Engineer: The target is leucine--tRNA ligase from Bacillota, possibly a single domain of it: MLGHEGTVSYEAWPTYDEAKLVSDTITIIAKVNGKLRARIDVRAGSSKEDMLEIAMAHENVQNFISGKEIVKTIAVPGKLVNIVVK

The starting minibinder is: SNVTVRDADRVFDRILRRIVRLADRLGSDDPRVQSAYVRESVIRDRLDFIADAYERAGRPVPERILRRIIREVRAVV

Computed backbone of the complex, before any changes:
Amino acid sequence: MLGHEGTVSYEAWPTYDEAKLVSDTITIIAKVNGKLRARIDVRAGSSKEDMLEIAMAHENVQNFISGKEIVKTIAVPGKLVNIVVK
Amino acid sequence: SNVTVRDADRVFDRILRRIVRLADRLGSDDPRVQSAYVRESVIRDRLDFIADAYERAGRPVPERILRRIIREVRAVV
Repeated sequence: MLGHEGTVSYEAWPTYDEAKLVSDTITIIAKVNGKLRARIDVRAGSSKEDMLEIAMAHENVQNFISGKEIVKTIAVPGKLVNIVVK
Repeated sequence: SNVTVRDADRVFDRILRRIVRLADRLGSDDPRVQSAYVRESVIRDRLDFIADAYERAGRPVPERILRRIIREVRAVV
């Protein structure tokens, strides 16, 4: 049975996706109570809501929010998100 | 009394709360509010970098450095 090692995976993931990510993405800082908890990649021009959603989903951000009340969320476009908890 | 990293952390928490109150009055999108968050963030990052370096060295952060950082963050608001 010769046809079979299915070795036709002929190259790496499409490089155009990586090039697009590099050209279209920025790294922003996600903070909890002013302390750096994650660096997250977002598309350039992402809304404040999108930045917050990605920050809130980050495992390390969740480690410092869990069990606390969110007092305020502040997003500075293209730079940072700060989640203030008590 | 000596100034510690923990004392500086408490000041940063207080200043952040004052920025939150400013945002409540002016709106989170107000340029003064956004500028205050950015300035506070830069100063916090410097504290955290310095504190980490001294922790790795097994030494306390010099009090004069902490007092300067505290003075800078107090000027944010």

Analyst: Every structure and outcome discussed here is computed rather than measured.

Engineer: The first variant changes the binder's Gln34 to Tyr. In helix 2, the glutamine hydrogen-bonds to the backbone of the target's Ala75 and rests against its Val76. What happens?

Analyst: Computed binding goes down, so the starting design remains the reference, our best so far. The variant has no reliable bound pose from which to read contacts. Tyrosine probably cannot reproduce the hydrogen bond that glutamine's flexible amide makes to the target's strand.

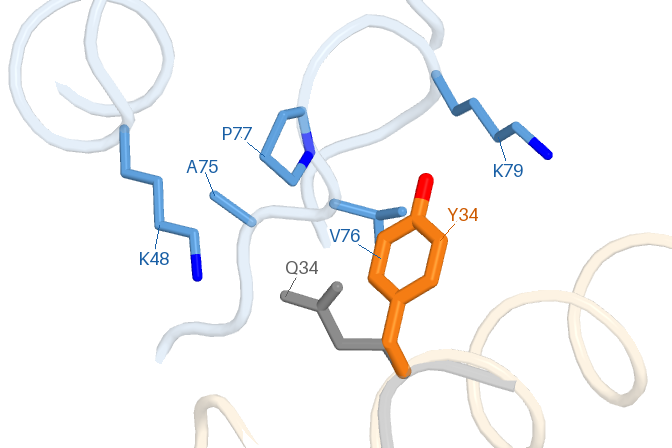
Gln34 to Tyr, overlaid on the earlier pose near Ala75 and Val76, with the old side chain gray, the new one orange and target residues blue. Here and below, any dashes link polar atoms that lie close in one sampled model; the text follows the consensus of the predictions, so the two can differ.

Engineer: In helix 1, the binder's Leu16 lies against the target's Asn33 and Val84. What about Leu16 to Tyr?

Analyst: That mutation is predicted to impair binding and is not kept. The model cannot place this variant with confidence. A long, rigid ring may be too much for the space that leucine fills.

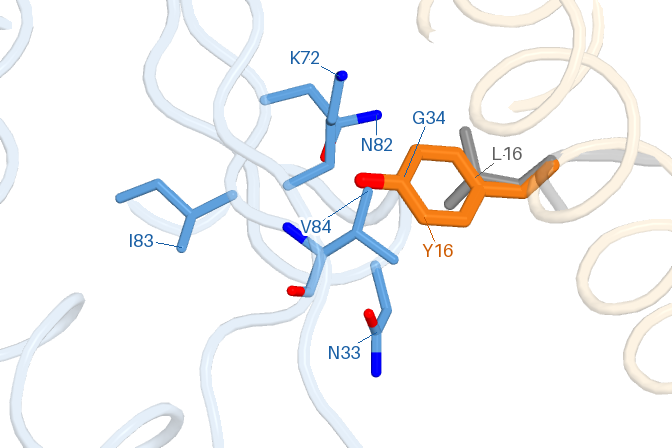
Leu16 to Tyr, overlaid on the earlier pose beside the target's Asn33 and Val84.

Engineer: Ser41, in the binder's helix 2, is hydrogen-bonded to the target's Lys31, partly through backbone atoms. How does Ser41 to Ala fare?

Analyst: It is predicted to diminish binding, so the serine stays. No dependable pose emerges. Alanine is essentially serine without the hydroxyl, which suggests that this small polar group helps hold the helix against the target.

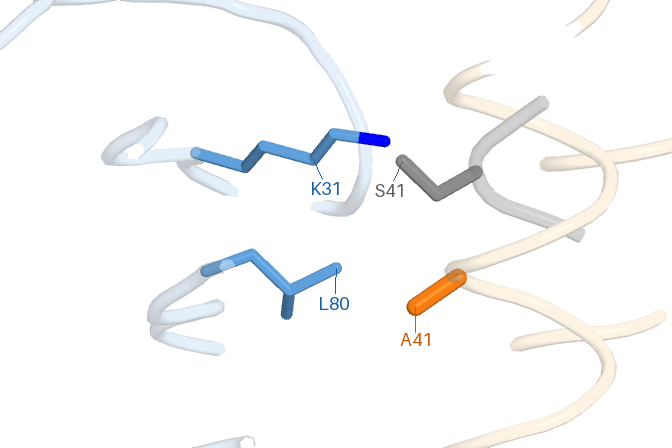
Ser41 to Ala, with the target's Lys31 and Leu80.

Engineer: The binder's Asp24, in helix 1, forms a salt bridge with the target's Lys72. What does Asp24 to Asn do?

Analyst: Computed binding goes up sharply, and this variant becomes the reference. Asn24 still reaches Lys72, now through a neutral hydrogen bond. Asparagine has nearly the shape of aspartate and may cost less to pull out of water, but the contacts alone do not explain so large a gain.

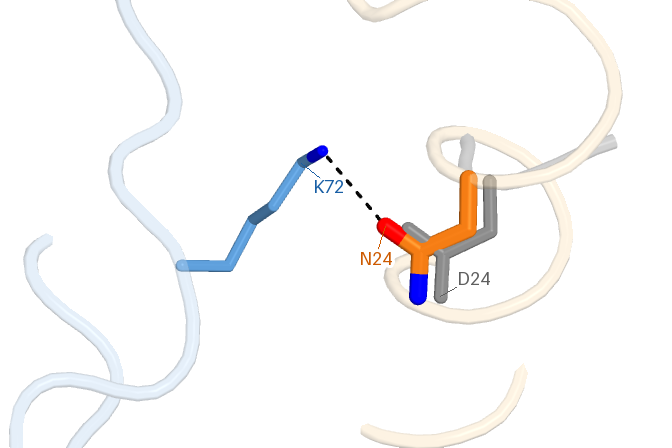
Asp24 to Asn, next to the target's Lys72.

Engineer: With Asn24 in place, the binder's Gln34 still meets the backbone of the target's Ala75 and the side chain of Val76. What does Gln34 to Tyr do on this background?

Analyst: It is predicted to impair binding here too, and the reference is unchanged. This time there is a pose to inspect: Tyr34 leans on the target's Val76 and Pro77, but the hydrogen bond to Ala75 is gone. The added nonpolar contact apparently does not make up for it.

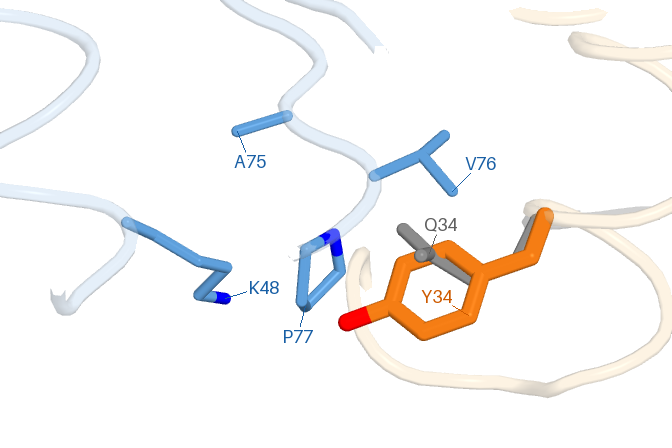
Gln34 to Tyr, among the target's Ala75, Val76 and Pro77.

Engineer: Suppose the binder's Leu16, which touches the target's Asn33 and Val84, changes to His.

Analyst: Computed binding goes down steeply, so Leu16 stays. The variant's position on the target is uncertain. Histidine is smaller than tyrosine, but its flat, polar ring is probably a poor partner for the methyl groups of Val84.

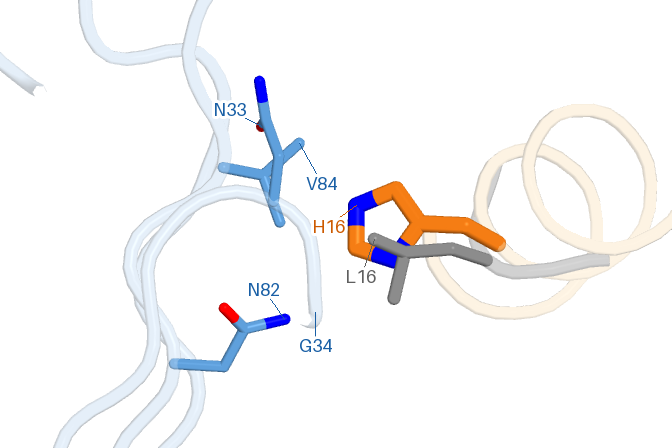
Leu16 to His, overlaid on the earlier pose near the target's Asn33, Asn82 and Val84.

Engineer: Val3 sits in a loop near the start of the binder and has no lasting contact with the target. What comes of Val3 to Leu?

Analyst: It is predicted to improve binding, and joins Asn24 in the reference. Leu3 makes no consistent contact either. Elsewhere, the binder's Arg44 shifts its packing from the target's Lys35 to Gly34. The effect may be indirect, through the binder's own fold, but the contacts leave it unexplained.

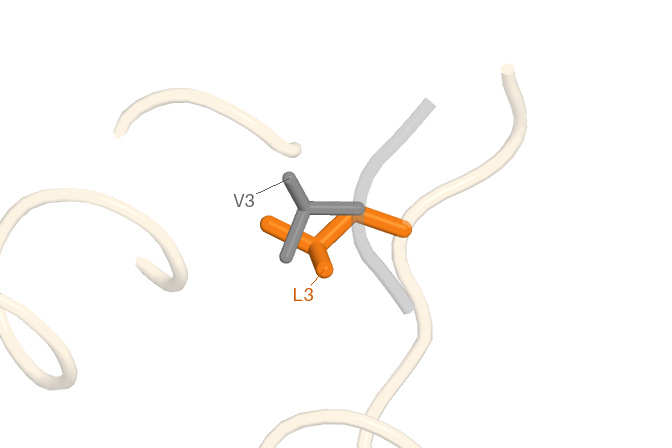
Val3 to Leu, with no target residue close enough to be drawn.

Engineer: What about Leu16 to Ser, at the binder position that faces the target's Asn33 and Val84?

Analyst: A large drop in computed binding follows, and the reference stands. No convincing complex is predicted. Serine is short and polar, so it would likely leave a gap where leucine covers Val84.

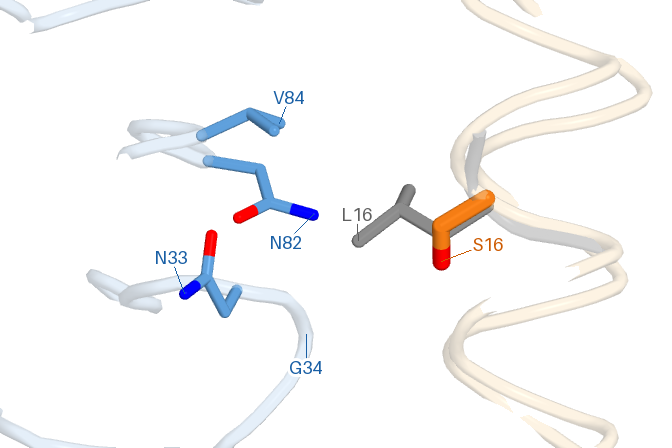
Leu16 to Ser, overlaid on the earlier pose alongside the target's Asn33 and Val84.

Engineer: Now that the binder carries Leu3 and Asn24, how does Leu16 to Tyr fare? The leucine still sits against the target's Asn33 and Val84.

Analyst: The mutation is predicted to diminish binding greatly and is dropped. Again the model finds no trustworthy placement. The same result on two backgrounds suggests that the ring itself fits badly here.

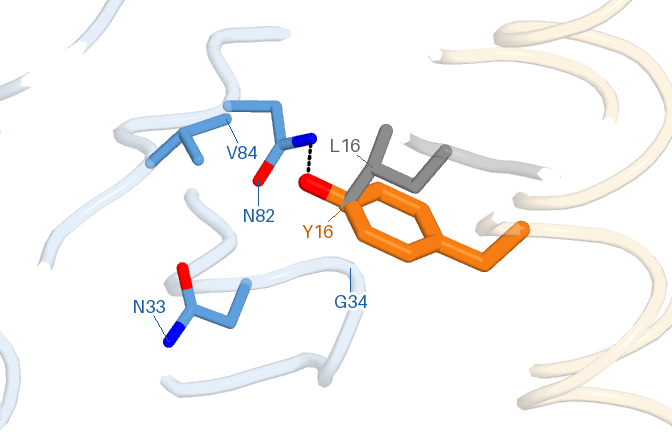
Leu16 to Tyr, with the target's Asn33, Gly34, Asn82 and Val84.

Engineer: In the reference, Tyr37 of the binder's helix 2 lies over the target's Ile74 and Val76. What happens with Tyr37 to Leu?

Analyst: That is predicted to boost binding substantially, giving a new reference with Leu3, Asn24 and Leu37. The leucine keeps the contact with Ile74, gives up Val76 and reaches the target's Leu80 and Asn82. A compact, branched side chain seems to settle into this largely nonpolar strand surface better than a broad ring does.

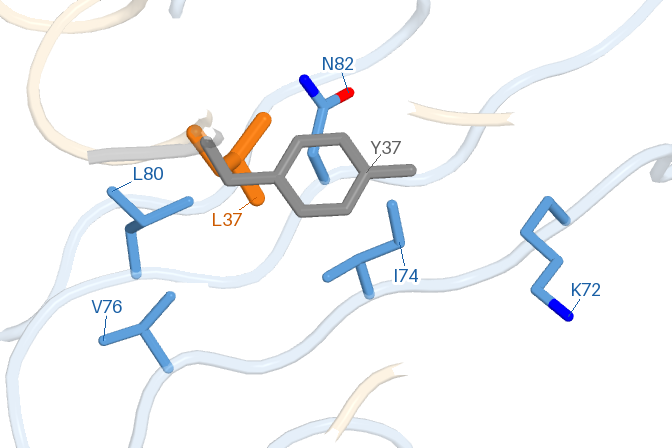
Tyr37 to Leu, facing the target's Ile74, Val76, Leu80 and Asn82.

Engineer: From there, take the binder's Leu37 to Arg, in place of that contact with the target's Ile74, Leu80 and Asn82.

Analyst: Computed binding goes down by a wide margin, so Leu37 is retained. The prediction does not settle on a bound arrangement. Arginine would probably bury a charge against nonpolar side chains, on a face of the target already rich in lysines.

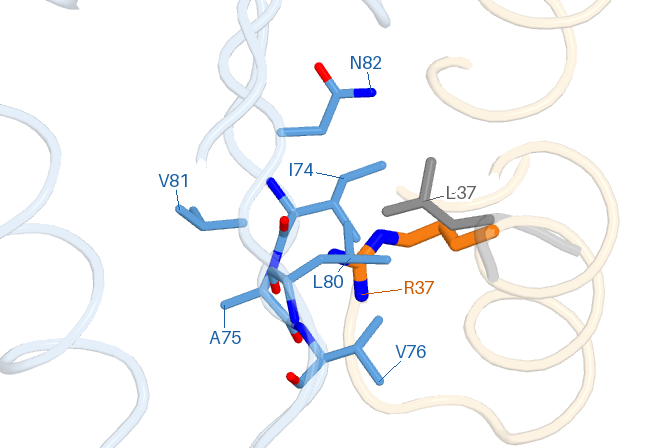
Leu37 to Arg, overlaid on the earlier pose by the target's Ile74, Leu80 and Asn82.

Engineer: Leu16 to Val puts a smaller hydrocarbon side chain where the binder meets the target's Asn33 and Val84. What is the result?

Analyst: It is predicted to impair binding severely and is not carried forward. The pose is again unreliable. Being nonpolar is evidently not enough: valine has less reach than leucine, and its branching next to the backbone suits a helix less well.

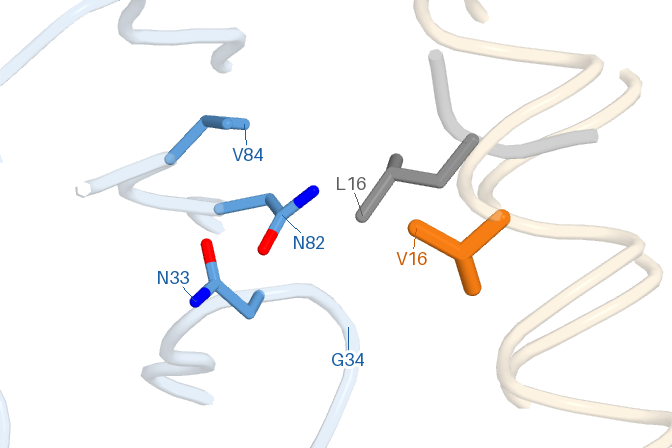
Leu16 to Val, near the target's Asn33 and Val84.

Engineer: The binder's Arg44, in helix 2, touches the target's Gly34 and sits close to the like charge of Lys35. How about Arg44 to Met?

Analyst: Computed binding goes down, and Arg44 stays. Met44 rests against both Gly34 and Lys35, and the like-charge pairing is gone, so the contacts do not account for the loss. Arginine may serve the binder's own helix, perhaps by pairing with nearby acidic residues.

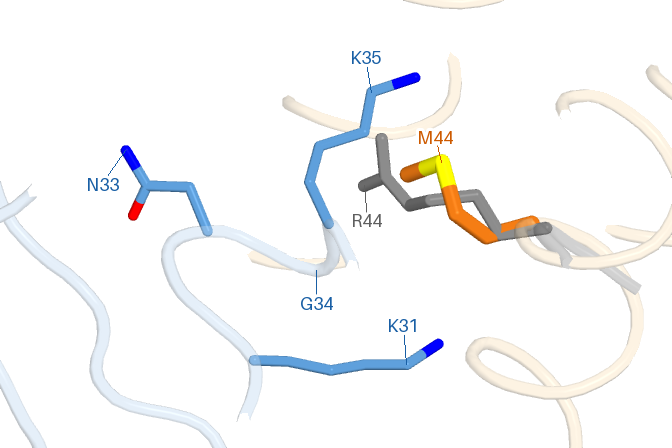
Arg44 to Met, beside the target's Gly34 and Lys35.

Engineer: And Leu16 to Asp, in the binder's spot against the target's Asn33 and Val84?

Analyst: Binding is predicted to diminish markedly, leaving the reference as it is. There is no credible pose. Aspartate would put a short, charged group beside Val84. Together, Tyr, His, Ser, Val and Asp suggest that this position needs leucine's length and shape as well as its nonpolar character.

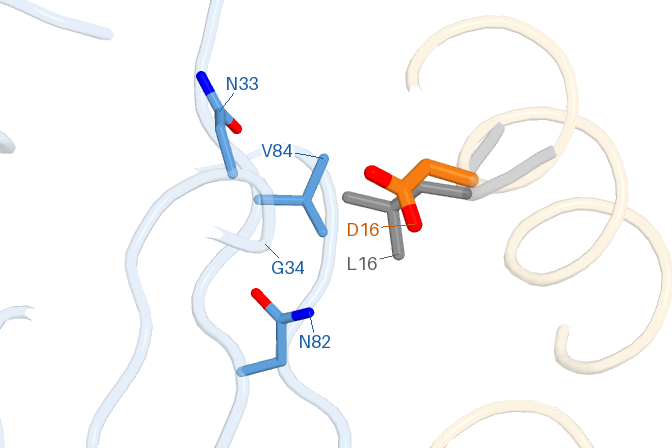
Leu16 to Asp, overlaid on the earlier pose close to the target's Asn33 and Val84.

Engineer: Ser28, in a binder loop, only grazes the target's Lys72, Thr73 and Ile74. What does Ser28 to Asp give?

Analyst: Computed binding is about level, so the mutation is not adopted. Asp28 forms a salt bridge with Lys72, and the packing shifts elsewhere. The binder's Leu16 gains the target's Asn82 and Arg44 regains Lys35, while Val20 loses Val84 and Leu37 trades Leu80 and Asn82 for Val76. These gains and losses may simply cancel.

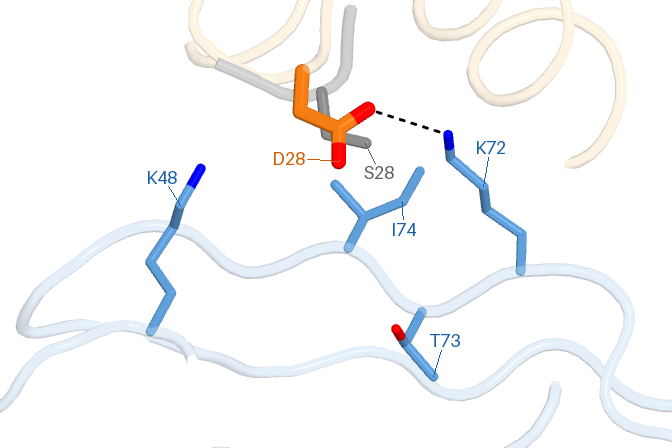
Ser28 to Asp, with the target's Lys72, Thr73 and Ile74.

Engineer: Asp9, in the binder's helix 1, makes a salt bridge with the target's Lys35. What about Asp9 to Glu?

Analyst: Computed binding holds roughly steady, and Asp9 remains. Glu9 keeps the salt bridge, and the binder's Arg44 is no longer close to the charge of Lys35. The flexible lysine can probably accommodate either length of acid.

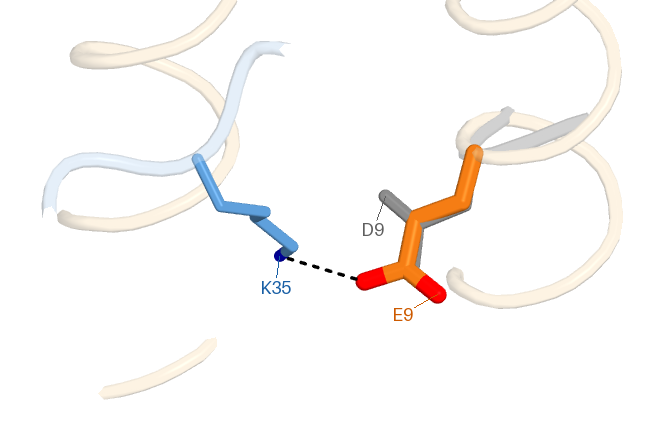
Asp9 to Glu, next to the target's Lys35.

Engineer: Which design comes out best overall?

Analyst: The one combining Val3 to Leu, Asp24 to Asn and Tyr37 to Leu. It is predicted to bind far better than the starting design, with a confidently modelled interface. Its sequence is: SNLTVRDADRVFDRILRRIVRLANRLGSDDPRVQSALVRESVIRDRLDFIADAYERAGRPVPERILRRIIREVRAVV

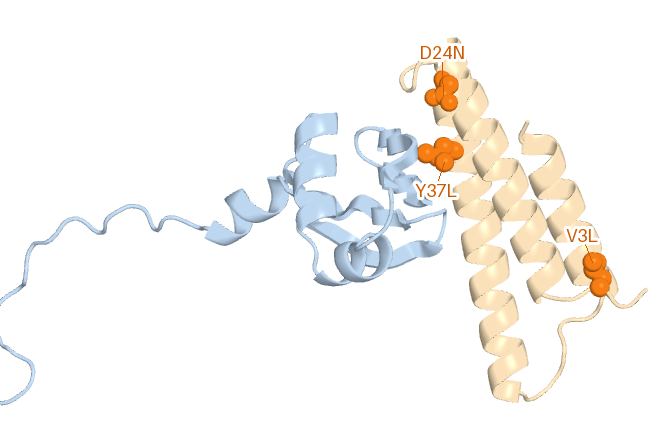
The whole final complex, with the target pale blue, the binder pale orange and the side chains that differ from the start as orange spheres.

Engineer: So what does this target want from a binder?

Analyst: The predictions favor compact nonpolar side chains on its strands, with well-placed hydrogen bonds around them. On the binder, that means Leu16 against the target's Asn33 and Val84, and Leu37 against Ile74, Leu80 and Asn82. They also favor Gln34 for the backbone of Ala75, the hydroxyl of Ser41 for Lys31, and neutral Asn24 for Lys72. Leu3 and Arg44 are preferred for reasons the contacts do not reveal.

Either acid serves at binder position 9, opposite the target's Lys35. The binder's Asp29, Asp45 and Asp48 pair with the target's Lys48, Lys31 and Lys35, and its Val20, Val33 and Val38 add packing, though none of these is tested by mutation.

The predictions argue against rings at binder positions 16, 34 and 37, short or polar side chains at 16, a positive charge at 37, and removing the hydroxyl at 41. Nor do they reward every salt bridge: at the target's Lys72, adding one leaves computed binding about the same, while exchanging one for a neutral hydrogen bond raises it greatly.